The binder covers a patch of a bacterial ribbon-helix-helix domain-containing protein, formed mainly by two helical stretches. One presents alanine, asparagine and serine. The other mixes leucine, valine and tyrosine with polar and charged side chains.

Target sequence: MRDRRSVVRVQTGVRMEKRILQVLKALANSLDLTLGDLLEGIVLHAFEGKAPFSPGTLEKIRTLRQVYDLDLEAADSHQLTEPPAGPSRRRASRKTNARHR

The starting design is a helical minibinder of 73 residues: PSEEFKRLYDALSPEKKEYAKIIFYALSDDLARLFEYGEGSSEALEIGEGILEFIAKNPEKAKNVVRNLLANQ

Here is the predicted structure of the unmutated complex.
């Protein structure tokens, strides 16, 4: 295995729960990684069924969750909703339907 | 450091400033340098301001965070 691998990266946008993103950005800073590097590492570990973080890193995450009031848990995934947006000129995103879910 | 960071920090009581020191040093070298020398990336400033706001608005939670950090470090 080589020290580094040449890859192609692309840029895309996502909508993510605000506090999750705040914790991710702060964790990336704590680990001296870009947000993209952090997410790639998490995703690759998840694809292999591996835990991505050491106990020490999990302690940092616990602190950051309190700083940003992130009380969502894994059981909440896929069960999150957004309140209806008012009229918008940027996008007529009706998004997702949602369901009423 | 940014004017907003300085304003948030200067408004903290001495006890809360000590909480900020402990939290900054526990989280990253980048935040520790920001606290100690006023030098930091735009990312560190954003995170640091968030921590200062947390301490100001949630002093009991901040005290608990500090207690846990000292017990584990």
């Amino acid at each position: 295995m080589r020290d580094r691998r040449s890859v192609v990266r692309v840029q895309t946008g996502v909508r993510m729960e605000k506090r999750i993103l705040q914790v991710l950005k702060a964790l990336a800073n704590s680990l001296d990684l870009t947000l993209g590097d952090l997410l790639e590492g998490i995703v690759l570990h998840a694809f292999e069924g591996k835990a991505p973080f050491s106990p020490g890193t999990l302690e940092k995450i616990r602190t950051l969750r309190q700083v940003y009031d992130l009380d969502l848990e894994a059981a909440d995934s896929h069960q999150l909703t957004e309140p209806p947006a008012g009229p918008s000129r940027r996008r007529a995103s009706r998004k997702t339907n949602a369901r009423h879910r | 450091p940014s004017e907003e960071f300085k304003r948030l920090y200067d408004a903290l009581s001495p006890e809360k400033k000590e909480y900020a020191k402990i939290i900054f040093y526990a989280l990253s070298d980048d935040l520790a340098r920001l606290f100690e020398y006023g030098e930091g990336s735009s990312e560190a400033l954003e995170i640091g301001e968030g921590i200062l706001e947390f301490i100001a608005k949630n002093p009991e939670k901040a005290k608990n965070v500090v207690r846990n950090l000292l017990a584990n470090q």

All structures and outcomes here are computed predictions, and no affinity is measured.

At the start, binder Leu27 rests against target Thr63 and Leu64 and makes a backbone hydrogen bond with target Ser30. Binder Ser28 and Asp30 both hydrogen-bond to target Asn29. Along the binder's fourth helix, Ile47 meets target Ala26 and Asn29, while Ile51 and Phe54 meet target Val67. The fifth helix reaches target residues from Glu59 to Asp69. Each mutant is made from the running best, initially this design, and compared with it.

## Mutant 1: positions 28, 44 and 50

Together, Ser28His, Ala44Asn and Gly50Tyr weaken predicted binding. In the binder's loop, His28 hydrogen-bonds to target Asp32 instead of Asn29, and nearby Asp30 also loses its bond to Asn29. New contacts, from binder Asn44 to target Asn29 and from binder Tyr50 to target Val67 and Tyr68, apparently do not compensate.

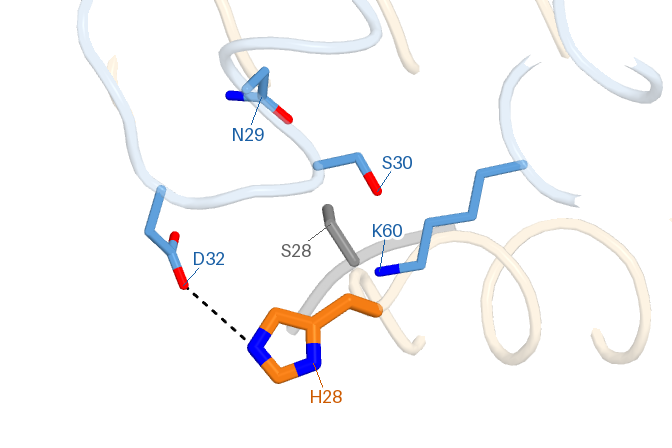
Ser28His is shown with the old side chain in gray, the new one in orange, and target Asn29, Ser30, Asp32 and Lys60 in blue. Throughout, dashed lines are the polar contacts of just the one model drawn; the text goes by what most predictions agree on, which may be fewer bonds.

## Mutant 2: positions 30, 47 and 68

In the model, Asp30Leu, Ile47Trp and Asn68Ser appear to compromise binding severely. The binder cannot be placed reliably, so its contacts are unknown. Leucine cannot make aspartate's hydrogen bond to target Asn29, and tryptophan may be too bulky beside target Ala26, but both explanations are inferences.

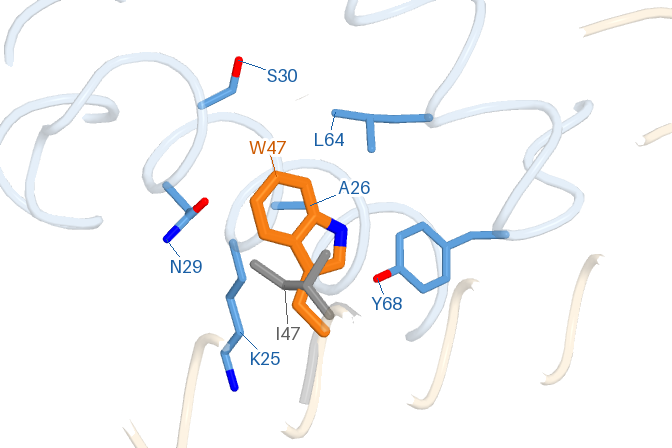
Ile47Trp is laid onto the earlier design's pose, near target Lys25, Ala26, Asn29 and Tyr68.

## Mutant 3: positions 26, 43 and 47

Carrying Ala26Glu, Glu43Gln and Ile47Asn, the binder is greatly impaired in predicted binding. Again, no dependable complex emerges. Binder positions 26 and 43 only graze the target in the running best, so suspicion falls on the polar amide that replaces the nonpolar Ile47.

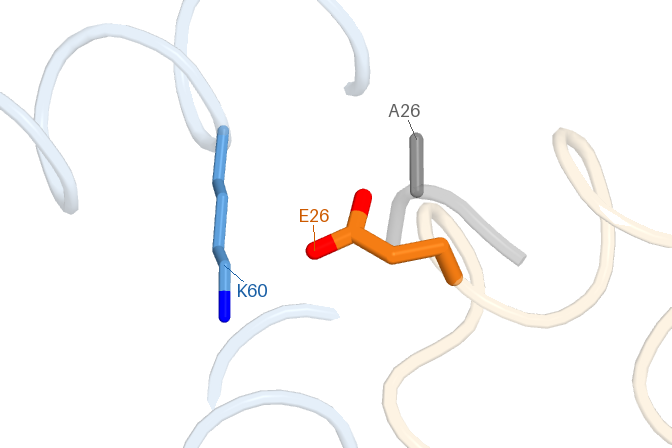
Binder Ala26Glu is overlaid on the earlier design's pose beside target Lys60.

## Mutant 4: position 47

Against the running best, Ile47Thr is predicted to give a poorer binder. Threonine keeps the contact with target Ala26 but gives up target Asn29, against which binder Glu43 now lies. Threonine branches as isoleucine does but is shorter and more polar, which suggests that this site needs isoleucine's larger nonpolar surface.

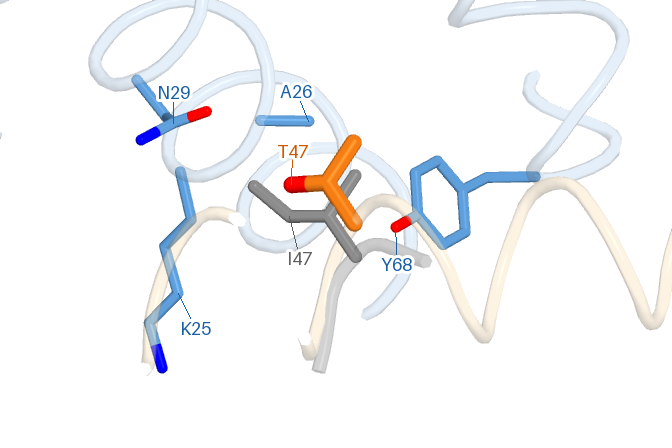
Ile47Thr is shown with target Lys25, Ala26, Asn29 and Tyr68.

## Mutant 5: positions 41, 43 and 54

For Ser41Leu, Glu43Ser and Phe54Met, the prediction is weakened binding. Positions 41 and 43 have little or no target contact before or after. Binder Phe54 spans target Gln66 and Val67, whereas methionine reaches only Val67, so a broad ring may cover this surface better than a flexible chain.

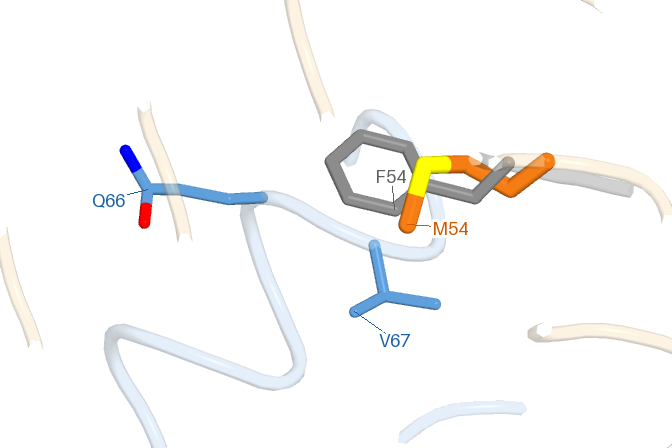
Phe54Met appears beside target Gln66 and Val67.

## Mutant 6: position 16

Lys16Gln strengthens predicted binding. The mutation removes a positive charge from the binder's second helix, but neither side chain has a lasting contact with the target, so the contacts do not explain the gain. This mutant becomes the running best, and Gln16 is carried forward.

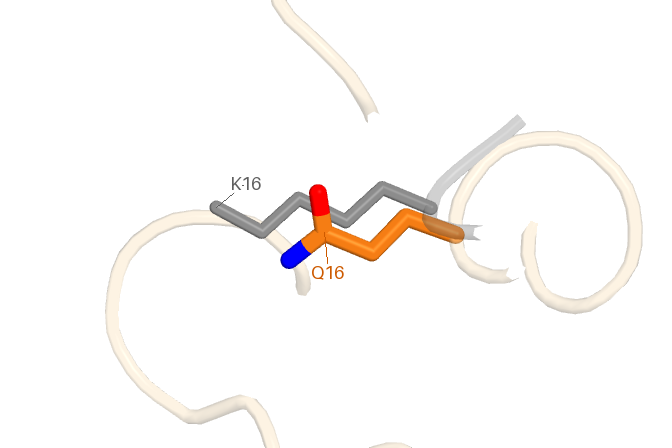
Lys16Gln is shown with no target residue close enough to draw.

## Mutant 7: position 54

In the model, Phe54Ala appears to compromise binding. Alanine still meets target Val67 but loses Gln66, and binder Leu27 comes away from target Lys60 and Thr63. Binder Ile23 gains contact with Val67, and binder Glu46 and Ile47 engage target Lys25, the former through a salt bridge. The ring may therefore help to position the whole binder.

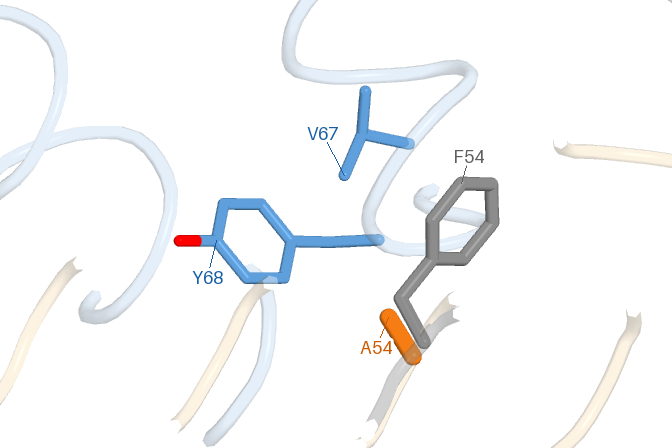
Phe54Ala is shown near target Val67 and Tyr68, with the old binder laid onto the new pose.

## Mutant 8: positions 27, 43 and 47

With Leu27Val, Glu43Leu and Ile47Val, the binder is expected to be badly impaired in binding. Its placement on the target becomes uncertain. Both valines shorten side chains that nestle against the target, Leu27 at Lys60, Thr63 and Leu64, and Ile47 at Ala26 and Asn29. Nonpolar character without enough reach may be insufficient.

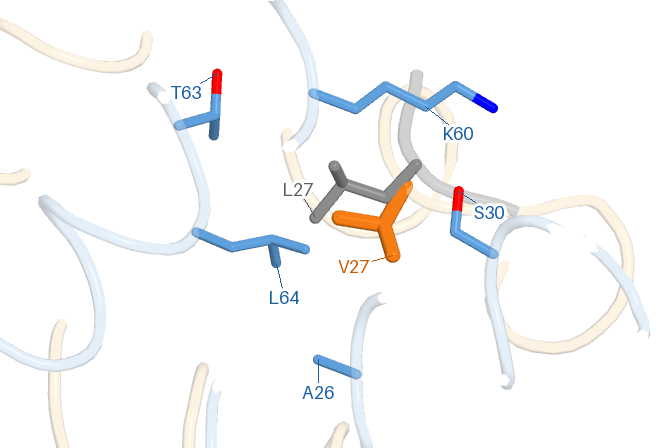
Leu27Val is shown among target Ala26, Ser30, Lys60, Thr63 and Leu64.

## Mutant 9: positions 6, 26 and 68

For Lys6Arg, Ala26Ser and Asn68Arg, the prediction is improved binding. On the binder's fifth helix, Asn68 only brushes target Glu59. The longer arginine forms a salt bridge with that glutamate, hydrogen-bonds to target Thr63 and Gln66, and lies against target Arg62 despite their like charges. Positions 6 and 26 gain no contacts, so Arg68 is the likeliest contributor, although it is not tested alone. All three mutations join the running best.

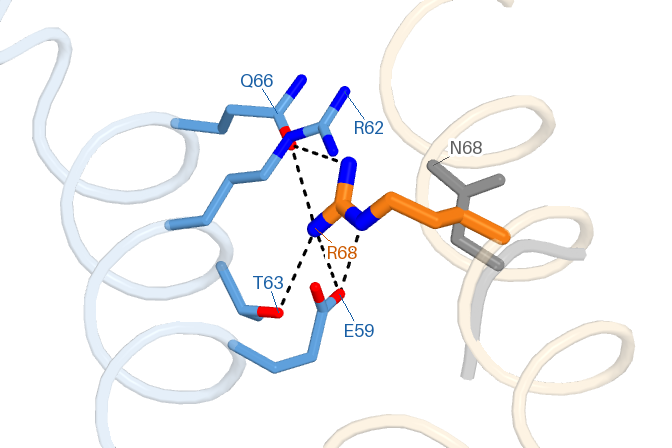
Asn68Arg is shown with target Glu59, Arg62, Thr63 and Gln66.

## Mutant 10: position 11

Against the running best, Ala11Gly is predicted to leave binding about the same. This first-helix position has no steady target contact with either residue. Binder Arg68 fits less closely against target Glu59 but retains its salt bridge. The mutation is not kept.

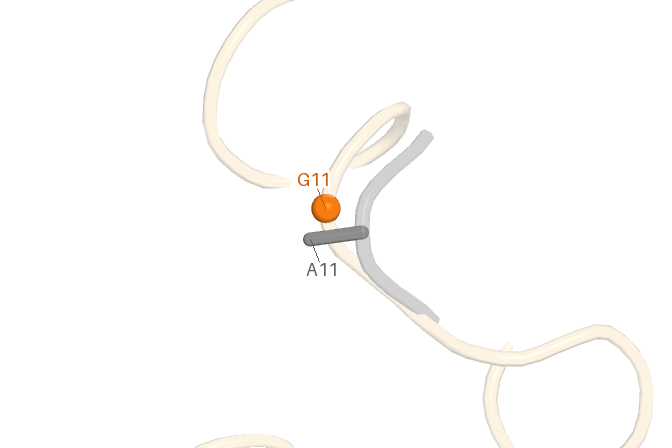
Ala11Gly is shown with no target residue within drawing range.

## Mutant 11: positions 28, 30 and 41

Ser28Asn, Asp30Tyr and Ser41Tyr together weaken predicted binding sharply. Binder Asn28 still hydrogen-bonds to target Asn29, but Tyr30 loses aspartate's bond and merely skims target Asp32. Tyr41 finds no stable partner, and binder Leu27 slips off target Thr63. A short hydrogen-bond acceptor probably suits position 30 better than a large ring.

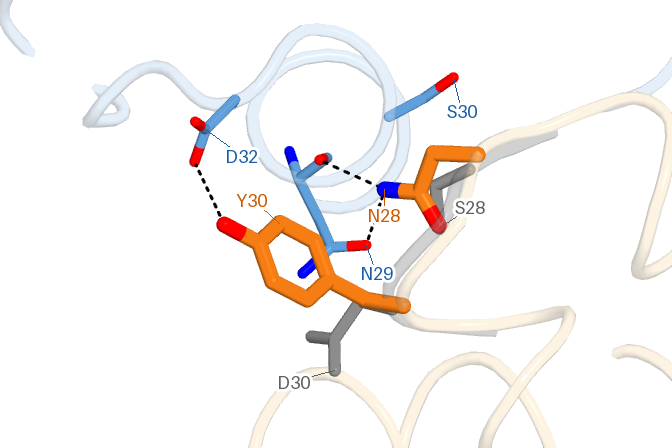
Ser28Asn and Asp30Tyr appear with target Asn29, Ser30 and Asp32.

## Mutant 12: positions 27, 50 and 68

As modelled, Leu27Gln, Gly50Ser and Arg68Leu appear to damage binding heavily. Leu68 cannot make arginine's salt bridge or hydrogen bonds. Gln27 hydrogen-bonds to target Ser30 and Lys60 but leaves Thr63, while binder Ser28 and Asp30 both release target Asn29. Added packing, including binder Ser50 against target Tyr68, seems unable to offset these losses.

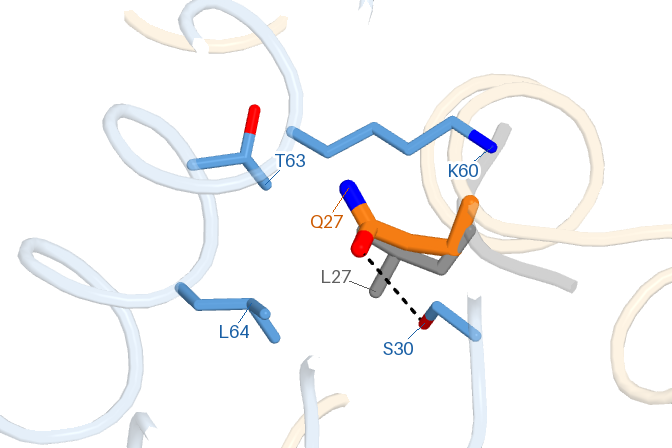
Leu27Gln is shown with target Ser30, Lys60, Thr63 and Leu64.

## Mutant 13: positions 28, 30 and 44

Carrying Ser28Gln, Asp30His and Ala44Asn, the binder is strongly impaired in computed binding. His30 and Asn44 both hydrogen-bond to target Asn29, while Gln28 switches to the backbone of target Ser30. Farther away, binder Ile51 loses target Val67. The larger side chains may make their hydrogen bonds at the expense of nonpolar fit elsewhere.

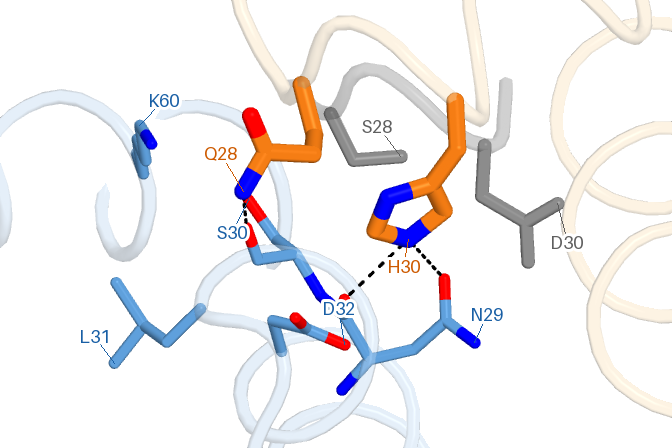
Ser28Gln and Asp30His are shown near target Asn29, Ser30, Leu31 and Asp32.

## Mutant 14: positions 27, 54 and 68

Against the running best, Leu27Phe, Phe54Leu and Arg68Val are predicted to give a far poorer binder. No trustworthy arrangement of the complex is found. Crowding near target Leu64, reduced coverage of target Gln66 and loss of the salt bridge to target Glu59 are all plausible causes, and they cannot be separated.

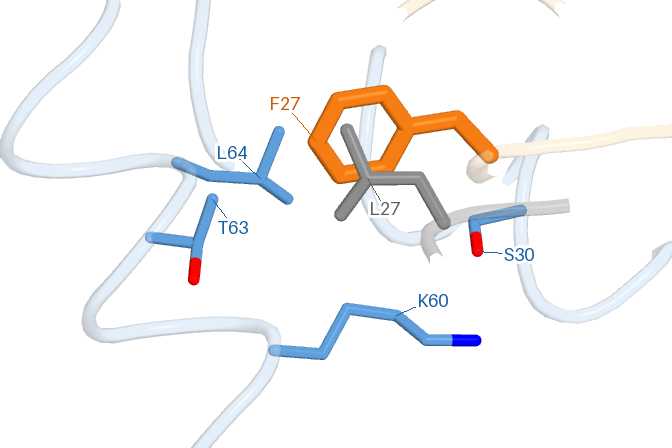
Leu27Phe appears among target Ser30, Lys60, Thr63 and Leu64.

## Mutant 15: position 72

For Asn72Gln, the prediction is essentially unchanged binding. Near the end of the binder's last helix, the longer amide turns a glancing contact with target Glu59 into packing and a hydrogen bond. Binder Arg68 meanwhile loses its packing against that glutamate, so the new contact may add little overall. Asn72 stays.

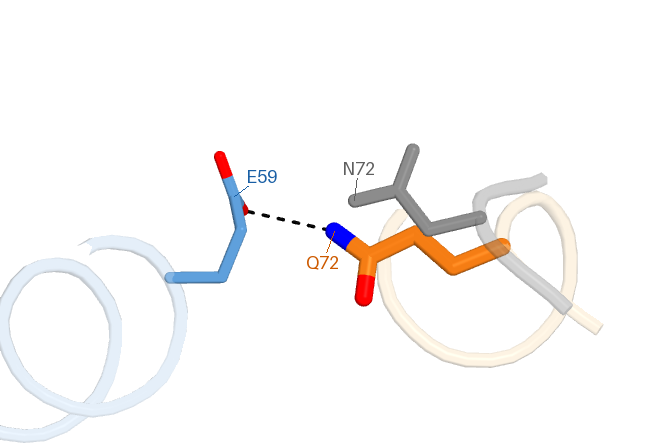
Asn72Gln is shown beside target Glu59.

## Mutant 16: positions 17, 27 and 48

Lys17Arg, Leu27Met and Gly48Ala weaken predicted binding. Positions 17 and 48 make no steady target contact. Met27 retains leucine's partners, adding packing against target Ser30 and a backbone hydrogen bond with target Lys60. However, binder Ser28 and Asp30 lose their bonds to target Asn29, which may outweigh the local gain.

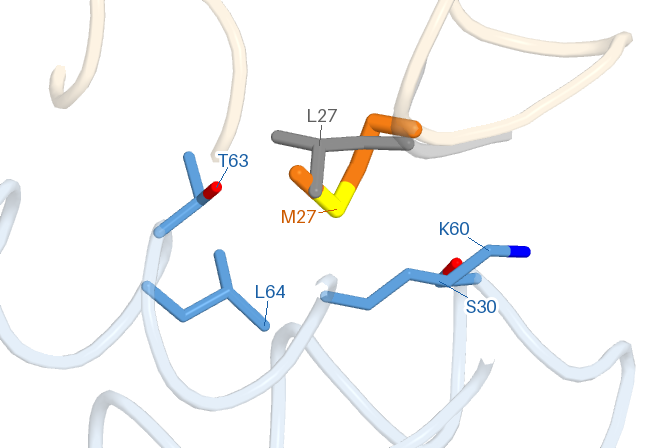
Leu27Met is shown with target Ser30, Lys60, Thr63 and Leu64.

## Mutant 17: positions 5, 19 and 50

In the model, Phe5Tyr, Tyr19Trp and Gly50Ala appear to boost binding. Binder Gly50 scarcely reaches target Val67, whereas alanine sets a methyl group against target Tyr68. Alanine also favors helices more than glycine does and may steady the fourth helix. Positions 5 and 19 have no lasting target contact, though indirect effects are possible. All three mutations are kept.

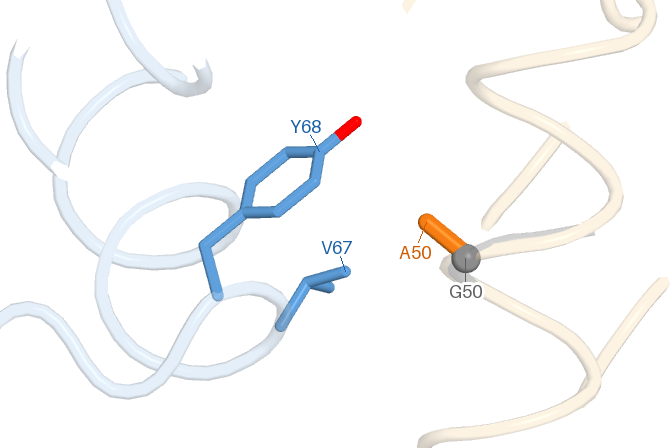
Gly50Ala is shown with target Val67 and Tyr68.

## The resulting design

Mutant 17 is the overall best and is predicted to bind far better than the start, with a confidently modelled interface. It carries Phe5Tyr, Lys6Arg, Lys16Gln, Tyr19Trp, Ala26Ser, Gly50Ala and Asn68Arg.

Final sequence: PSEEYRRLYDALSPEQKEWAKIIFYSLSDDLARLFEYGEGSSEALEIGEAILEFIAKNPEKAKNVVRRLLANQ

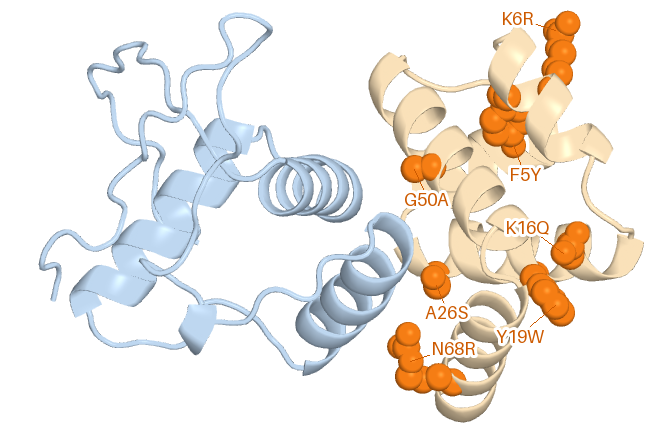
The whole final complex has the target in pale blue, the binder in pale orange, and side chains that differ from the start as orange spheres.

## What this target wants

The predictions favor a closely fitted nonpolar center: binder Leu27 against target Lys60, Thr63 and Leu64, binder Ile47 against target Ala26 and Asn29, and binder Ile51 and Phe54 over target Val67. Single mutations support a large aliphatic side chain at 47 and a bulky one, here aromatic, at 54. A small alanine at 50, facing target Tyr68, is favored in combination with other changes.

Around this center, the predictions favor short polar side chains at binder positions 28 and 30 that hydrogen-bond to target Asn29, and a long, positive arginine at 68 that reaches target Glu59, Thr63 and Gln66. These preferences are inferred from combined mutations. Binder Gln16 is favored on its own, for no reason visible in the contacts.

The predictions argue against shrinking positions 47 or 54, and against combinations that replace Leu27, enlarge positions 28 and 30, or make position 68 nonpolar. Extra contacts do not rescue any mutant here that breaks the hydrogen bond from binder position 28 or 30 to target Asn29.